Nanobody designs against an Erysipelotrichaceae post-transcriptional regulator

The target, a post-transcriptional regulator from Erysipelotrichaceae (possibly one domain of it): MNQENIVNDKDVRLALTLKTSQLKREQIKNLTYQQVVKTMKEFVWKQKTVRHVHDAINDIMSLQAATVVAYLSYCAIEKGSSMGLDKIEGVMRGDLDE

The starting nanobody, numbered sequentially like the target: EVQLQASGGGLVQPGGSLRLSCAASGIDLSTFTVSWYRQAPGKQREVVATITDSGRTAYQDSVEGRFTISRDMAKNTVYLQMNSLKPEDTAVYFCNALRPRLRAEEYWGQGTQVTVSS

Structure prediction before any mutation:
């Protein structure tokens, strides 16, 4: 099973939605559903076979805010962003407009 | 067993300097992105400096020009040189290693306390 098909599962989508809401409430105010999906598909499940919906949900529910910030910051730095780390993180946490 | 050992914290006067070390065992940091985070009492943990696996660096605005992140692959260690320290830099500092291009791995070191006060 590939990561593109697993994220279409009804229960997986619910878990992603709940995790996004949890992380937004606790630490990352501007976090989007797509950013959580990106972190799962591009980092957590990179070169990992996710065979069952149950395992996918367990991975999602284990996701930490610091992991999301670390991976998305890495992506921004490697794209050659001219923004400092606090502006990248602040946008995700809602500390800055945009 | 993989370990990240963060060290180098201490008590220092404003304007002083410290060098933090994040020494790794059980992994080779050359394929990892390493970040320093800090957490002050009552505040959320924030990223301070990052060096990516390709060697690119980025800093929080409040520390840019004062802090320098670097790595020594022979010692498998990442450093944070902190100059011109201010009381607002007081925090527990943590290192994080994240492998971005292969199968996911992420590790955290224990915190090291930095206190800047007169």
């Amino acid at each position: 099973m590939n990561q593109e098909n697993i994220v279409n599962d009804k229960d997986v989508r619910l878990a992603l939605t709940l995790k996004t809401s949890q992380l937004k409430r606790e630490q990352i105010k501007n976090l989007t559903y797509q950013q959580v999906v990106k972190t799962m598909k591009e980092f957590v499940w990179k070169q990992k076979t996710v065979r069952h919906v149950h395992d996918a949900i367990n991975d999602i529910m284990s996701l930490q805010a610091a992991t999301v910030v670390a991976y998305l910051s890495y992506c921004a730095i490697e794209k050659g962003s001219s923004m400092g780390l606090d502006k990248i993180e602040g946008v995700m946490r809602g500390d800055l407009d945009e | 067993e993989v370990q990240l050992q963060a060290s180098g914290g201490g008590l220092v006067q404003p304007g002083g300097s410290l060098r933090l070390s994040c020494a790794a065992s059980g992994i080779d940091l050359s394929t990892f992105t390493v970040s320093w985070y800090r957490q002050a009492p009552g505040k959320q943990r924030e990223v301070v400096a990052t060096i990516t696996d390709s060697g690119r660096t980025a800093y929080q605005d409040s520390v840019e020009g004062r802090f320098t992140i670097s790595r020594d692959m022979a010692k498998n260690t990442v450093y944070l040189q902190m100059n011109s320290l201010k009381p607002e830099d007081t925090a527990v500092y943590f290192c994080n290693a994240l492998r971005p291009r292969l199968r996911a791995e992420e590790y955290w070191g224990q915190g090291t306390q930095v206190t800047v006060s007169s």

All structures and outcomes here are computed, not measured, and real binding may differ.

The starting nanobody is the first template, the design to beat. Its CDR3 residue P100 rests on target Y74 and makes a backbone hydrogen bond to target K46. Is the P100N design predicted to bind less well? Yes, less well. The asparagine reaches target F43, K46 and the backbone of E42, but binder R101 loses its bonds to target Y74 and E78. Proline's rigidity may help hold the loop in place.

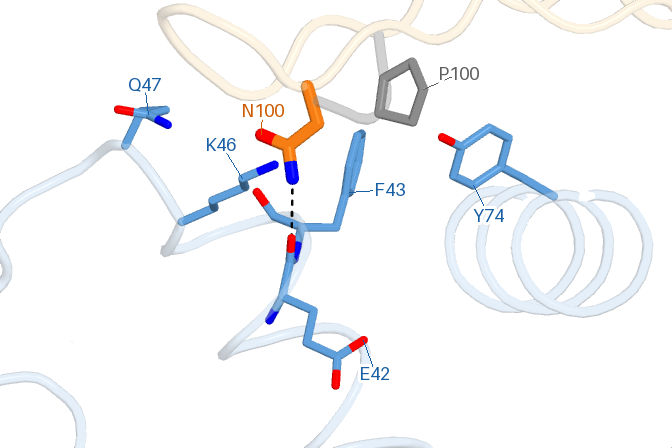
P100N near target F43, K46 and Y74, with the old side chain gray, the new one orange and target residues blue. Dashes in these pictures mark polar contacts in a single prediction; some don't hold up in repeat predictions, and the text doesn't count them.

Next come A58G and Y59M in CDR2, where A58 lies against target I77 and L85, and Y59 bonds backbone to backbone with that leucine. Which word fits the predicted binding, stronger or weaker? Stronger, and this design becomes the template. Both new residues only graze the target, so the contacts do not explain the gain, and neither replacement can be credited alone.

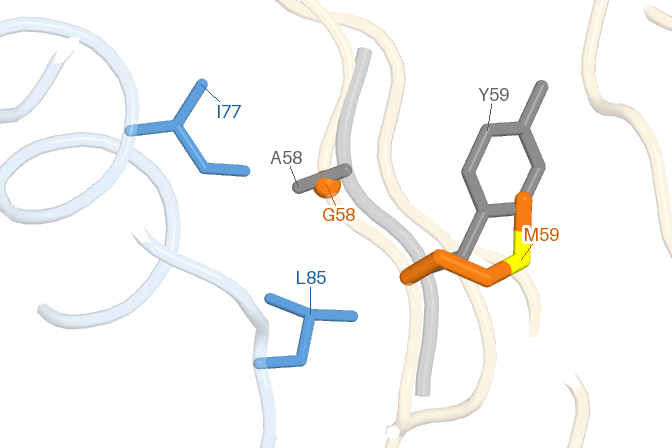
A58G and Y59M beside target I77 and L85.

Binder D53 in CDR2 sits near the like charge of target E78, while N96 in CDR3 brushes target A70. Would D53V with N96D be expected to raise or lower binding? Lower it sharply, with no reliable binding arrangement predicted. Any relief of charge repulsion is apparently outweighed, perhaps by the cost of putting an acid beside a nonpolar surface.

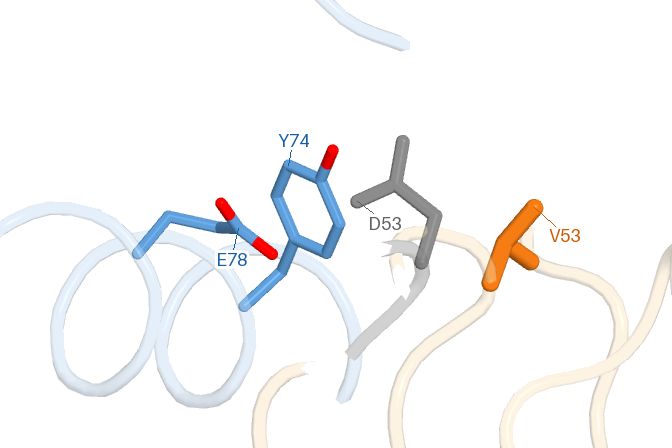
D53V with target Y74 and E78.

Binder R56 in CDR2 leans on target E78 and hydrogen bonds to the backbone of target I77, while E106 in CDR3 hydrogen bonds to target T67. Are R56T and E106P tolerated without loss of predicted affinity? No, much is lost, and the pose becomes uncertain. Threonine lacks arginine's reach and charge, and proline cannot make glutamate's side-chain bond, so either could be responsible.

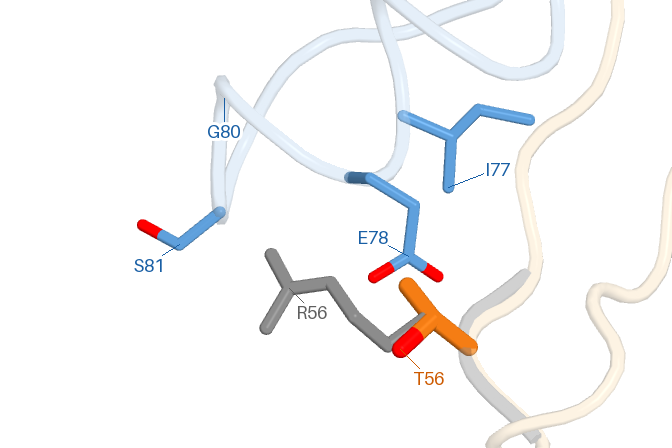
R56T laid onto the template's pose, near target I77 and E78.

In CDR2, S54 hydrogen bonds to target E78 and M59 skims target L85. Is a design with S54G and M59L predicted to improve on the template? No, it is a step backward. Leucine makes as little contact as methionine did, and glycine has no hydroxyl to offer target E78. The missing bond is a plausible cause, though it is not tested alone.

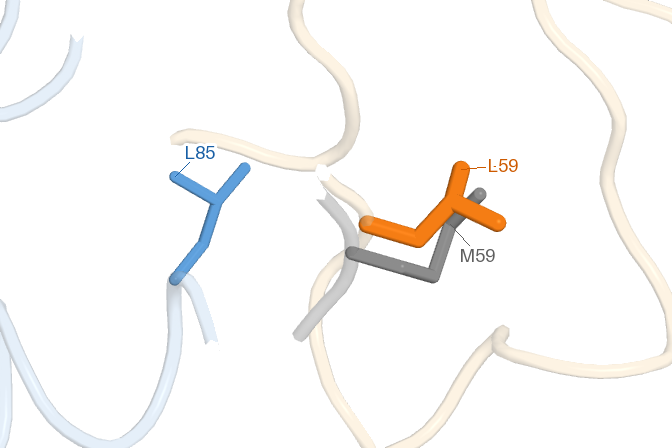
M59L beside target L85.

In CDR3, L98 nestles among target F43, A70 and Y71, while R103 touches target K48 and hydrogen bonds to the backbone of target Q47. With L98Y and R103W, is the nanobody expected to bind less well? Yes, far less well, and it cannot be placed on the target with confidence. Two bulky aromatic side chains may be more than this surface can accommodate.

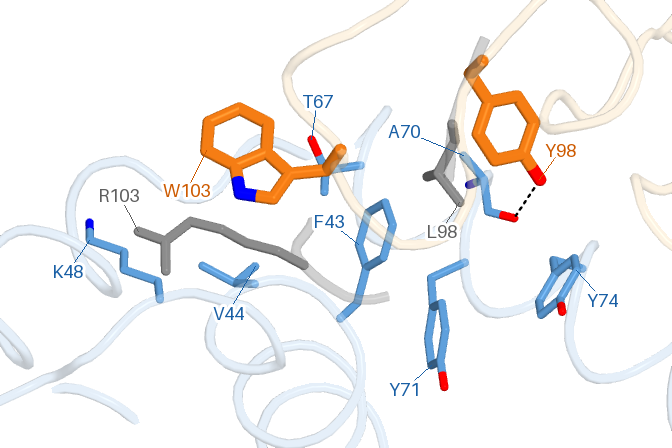
L98Y and R103W with target F43, K48, A70 and Y71.

Binder G58 scarcely meets target I77 and L85, and R103 has its hold on target Q47 and K48. Do G58S and R103G make predicted binding stronger or weaker? Weaker. Serine now presses on target I77 and L85, but G103 makes little contact and its neighbor A104 leaves target F43. A hydroxyl may suit the greasy patch poorly, or glycine may loosen CDR3.

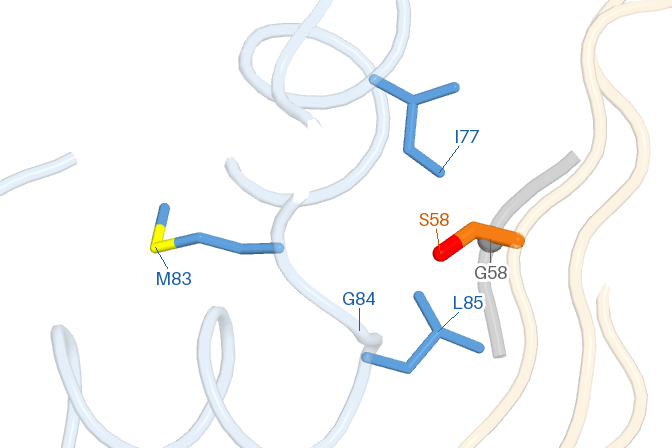
G58S with target I77 and L85.

In this template, P100 rests on target Y74, and R101 only lightly meets target K46, Q47, Y74 and E78. Should P100V with R101L raise or lower modelled binding? Lower it, by a wide margin. Valine adds contact with target Y71 and a backbone bond to target K46, while leucine hardly engages. The loop may miss proline's stiffness, or arginine's charge near acidic target E78.

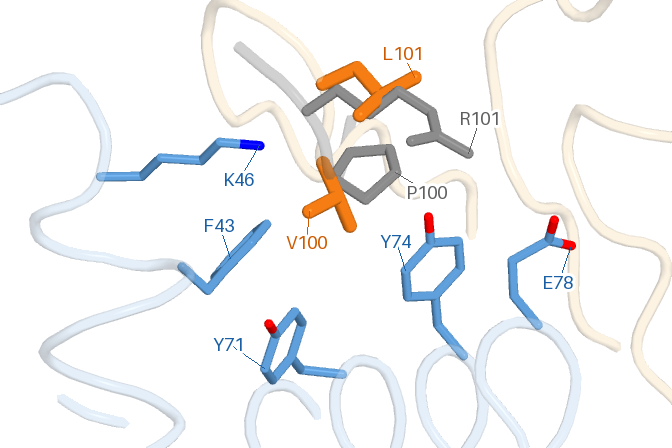
P100V and R101L among target K46, Y71, Y74 and E78.

Binder T33 in CDR1 lies against target Y74, and S54 hydrogen bonds to target E78. Can the nanobody take T33S and S54T without losing predicted affinity? Yes, and affinity even improves, making this the new template. Serine still meets target Y74, threonine keeps the bond to target E78 while also packing against it, and framework Q60 reaches target E89. Threonine's extra methyl may help, but the two replacements are not separated.

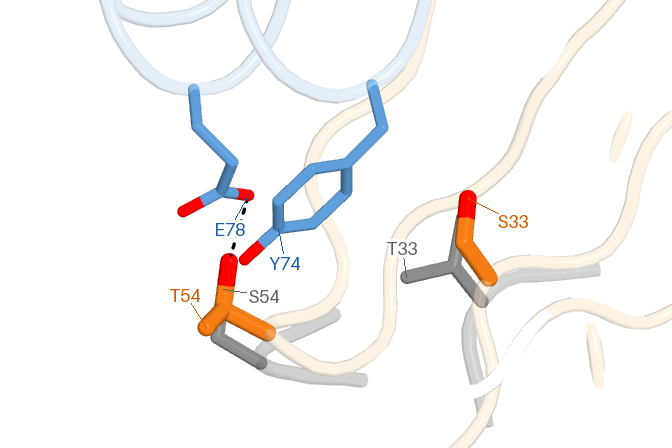
T33S and S54T with target Y74 and E78.

Binder L98 fills the hydrophobic site formed by target F43, A70 and Y71. Is L98P predicted to be an improvement? No, it is a large step backward, leaving no dependable pose. Proline probably cannot reach as far into the site, and it may also distort the backbone near the base of CDR3.

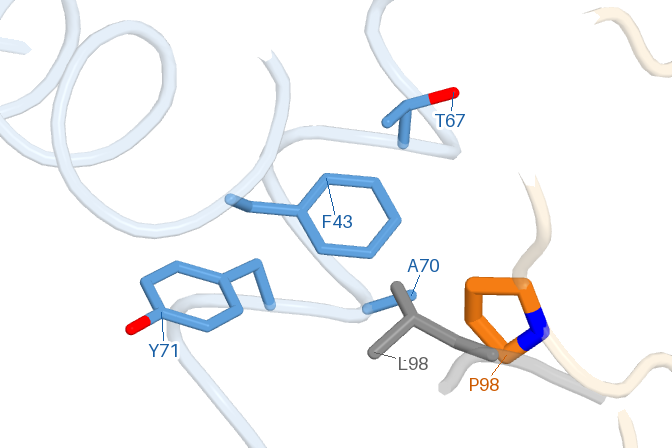
L98P laid onto the template's pose, near target F43, A70 and Y71.

Binder R103 contacts target Q47 and K48, and next to it A104 sits against target F43 and V44. Does a design carrying R103S and A104M bind less well in the model? Yes, much less well. Methionine meets the same two residues as alanine, while serine loses the bond to the backbone of target Q47. That loss, or crowding by methionine, could account for the result.

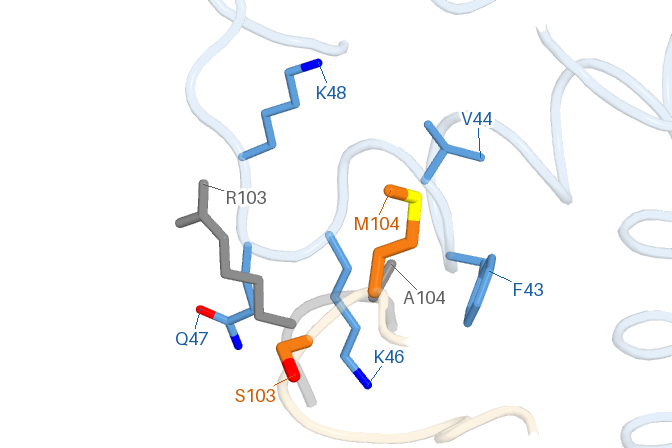
R103S and A104M with target F43, V44, Q47 and K48.

A104G on its own removes the methyl group that touches target F43 and V44. Is the expected binding stronger or weaker? Weaker. Glycine keeps only faint contact, binder R103 loses its bond to target Q47, and binder Q60 parts from target E89. The methyl seems to provide both hydrophobic contact and a steadier loop.

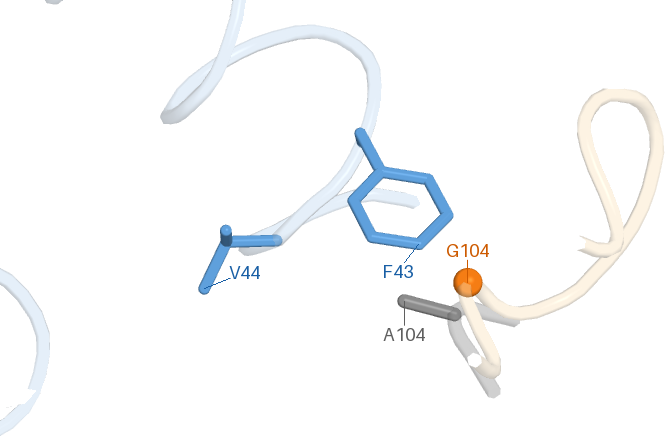
A104G beside target F43 and V44.

L98I changes the branching of the side chain lodged among target F43, A70 and Y71. Would it be expected to raise or lower binding? Raise it, most likely, and the design is carried forward as the template. Isoleucine keeps all three partners. In the binder's framework, V47 gains contact with target L85 and D61 a backbone bond to target D86, though Q60 leaves target E89. The new shape may seat the whole nanobody better.

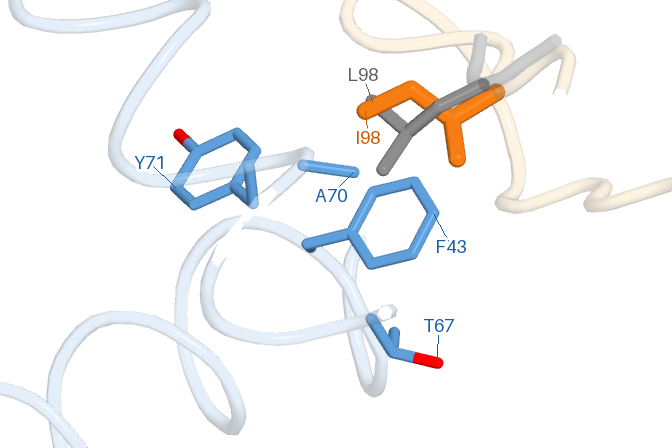
L98I with target F43, A70 and Y71.

Binder L102 in CDR3 just brushes target K46 and Q47, and A104 rests on target F43 and V44. Are L102G and A104R tolerated, as far as predicted affinity goes? No, the loss is large. Glycine stays peripheral and arginine keeps alanine's partners, but the framework contacts from binder V47 and D61 just gained disappear. A long, charged side chain probably suits this hydrophobic spot badly, and glycine may add slack.

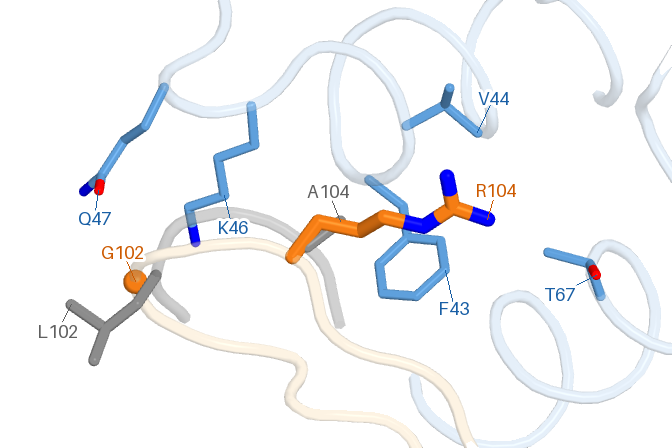
L102G and A104R with target F43, V44, K46 and Q47.

Two CDR3 residues make only slight contact, N96 with target A70 and R99 with target F43. Do N96E and R99K give a predicted improvement? No, a considerable setback. Both new side chains remain marginal, and binder R103 loses its backbone bond to target Q47. Direct contacts explain little, but both designs with an acid at binder position 96 fare badly, hinting that charge is unwelcome there.

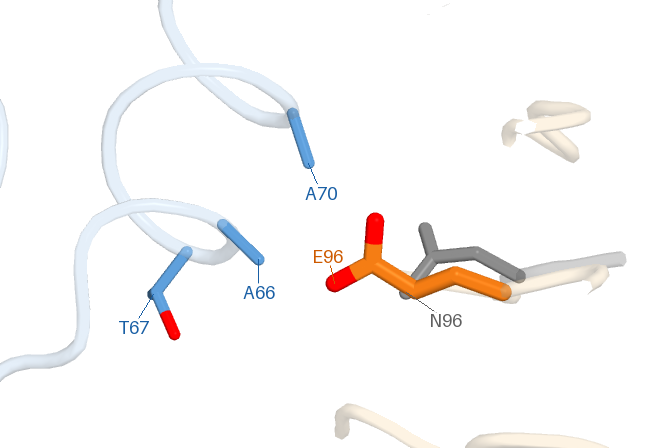
N96E near target A66, T67 and A70.

G58A restores the starting alanine where glycine skims target I77 and L85, and A104G again trims the residue facing target F43 and V44. Is this pair predicted to bind less well than the template? Yes, far less well. A58 regains its packing and binder D53 bonds to target Y74, but G104 hardly touches, and framework Y37 loses its bonds to the backbone of target A66 and A70. A104G alone cost less in an earlier template, so alanine at 58 may add to the harm.

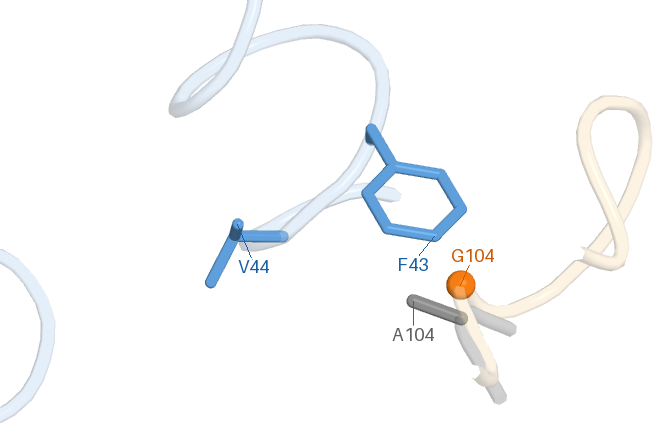
A104G with target F43 and V44.

Binder L102 lies loosely by target K46 and Q47, and R103 bonds to target Q47 through its own backbone. With L102D and R103Y, is predicted binding stronger or weaker? Weaker. Aspartate forms no salt bridge with target K46, and tyrosine lies against target Q47 without the hydrogen bond. Packing may be a poor substitute for that bond, though either replacement could be at fault.

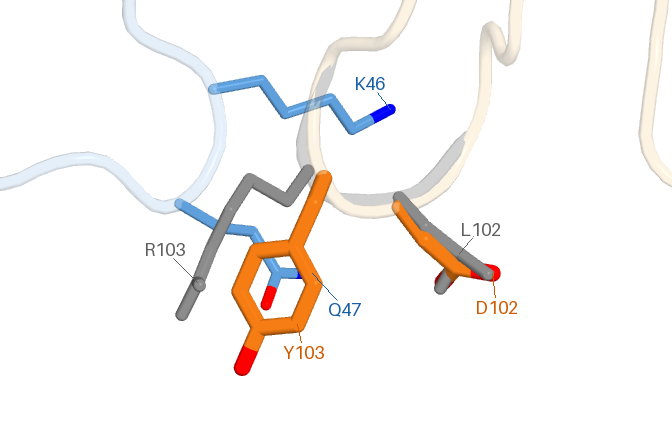
L102D and R103Y beside target K46 and Q47.

Binder S33 now only grazes target Y74, as R99 does target F43. Would S33M with R99L be expected to raise or lower binding? Lower it greatly. Methionine reaches target A70 and Y74 while leucine stays marginal, but binder I98 loses target Y71, and binder Y37 and R103 lose bonds to target A70 and Q47. The longer residue at 33 may push its neighbors aside, or R99 may have been shaping the loop.

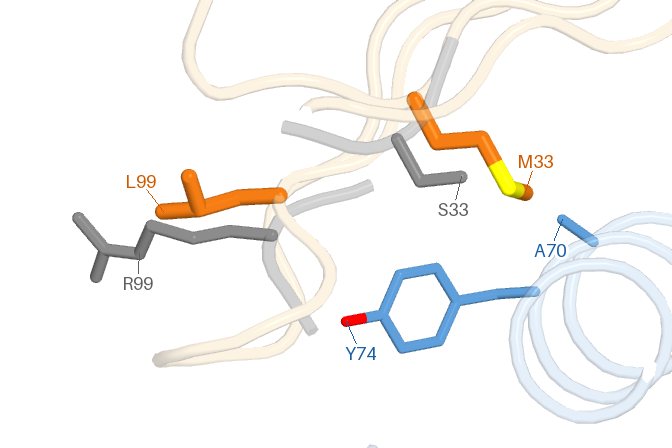
S33M and R99L with target A70 and Y74.

The best design overall carries T33S, S54T, A58G, Y59M and L98I. It has a confidently modelled interface and is predicted to bind far better than the start.

Its sequence: EVQLQASGGGLVQPGGSLRLSCAASGIDLSTFSVSWYRQAPGKQREVVATITDTGRTGMQDSVEGRFTISRDMAKNTVYLQMNSLKPEDTAVYFCNAIRPRLRAEEYWGQGTQVTVSS

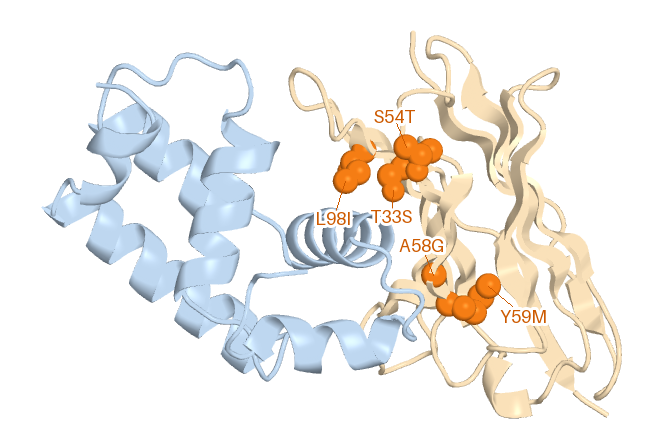
The final complex, target pale blue and binder pale orange, with side chains that differ from the start as orange spheres.

What does this target want from a binder? The predictions favor a branched aliphatic residue at binder position 98, preferably isoleucine, against target F43, A70 and Y71, with alanine at 104 on target F43 and V44 and proline at 100 on target Y74. Around target E78 they favor hydroxyls at binder 52 and 54 and arginines at 56 and 101. Binder R103 and E106 add hydrogen bonds to target Q47 and T67, and small residues appear to suit binder positions 33 and 58. Binder Y37, V47, T50, D61 and W108 also carry the modelled interface, though none is varied.

The predictions disfavor proline at binder position 98, asparagine at 100 and glycine at 104. Less certainly, since the evidence comes from paired replacements, they argue against bulk at 33, 98 or 104, an acid at 96, and giving up the CDR3 arginines.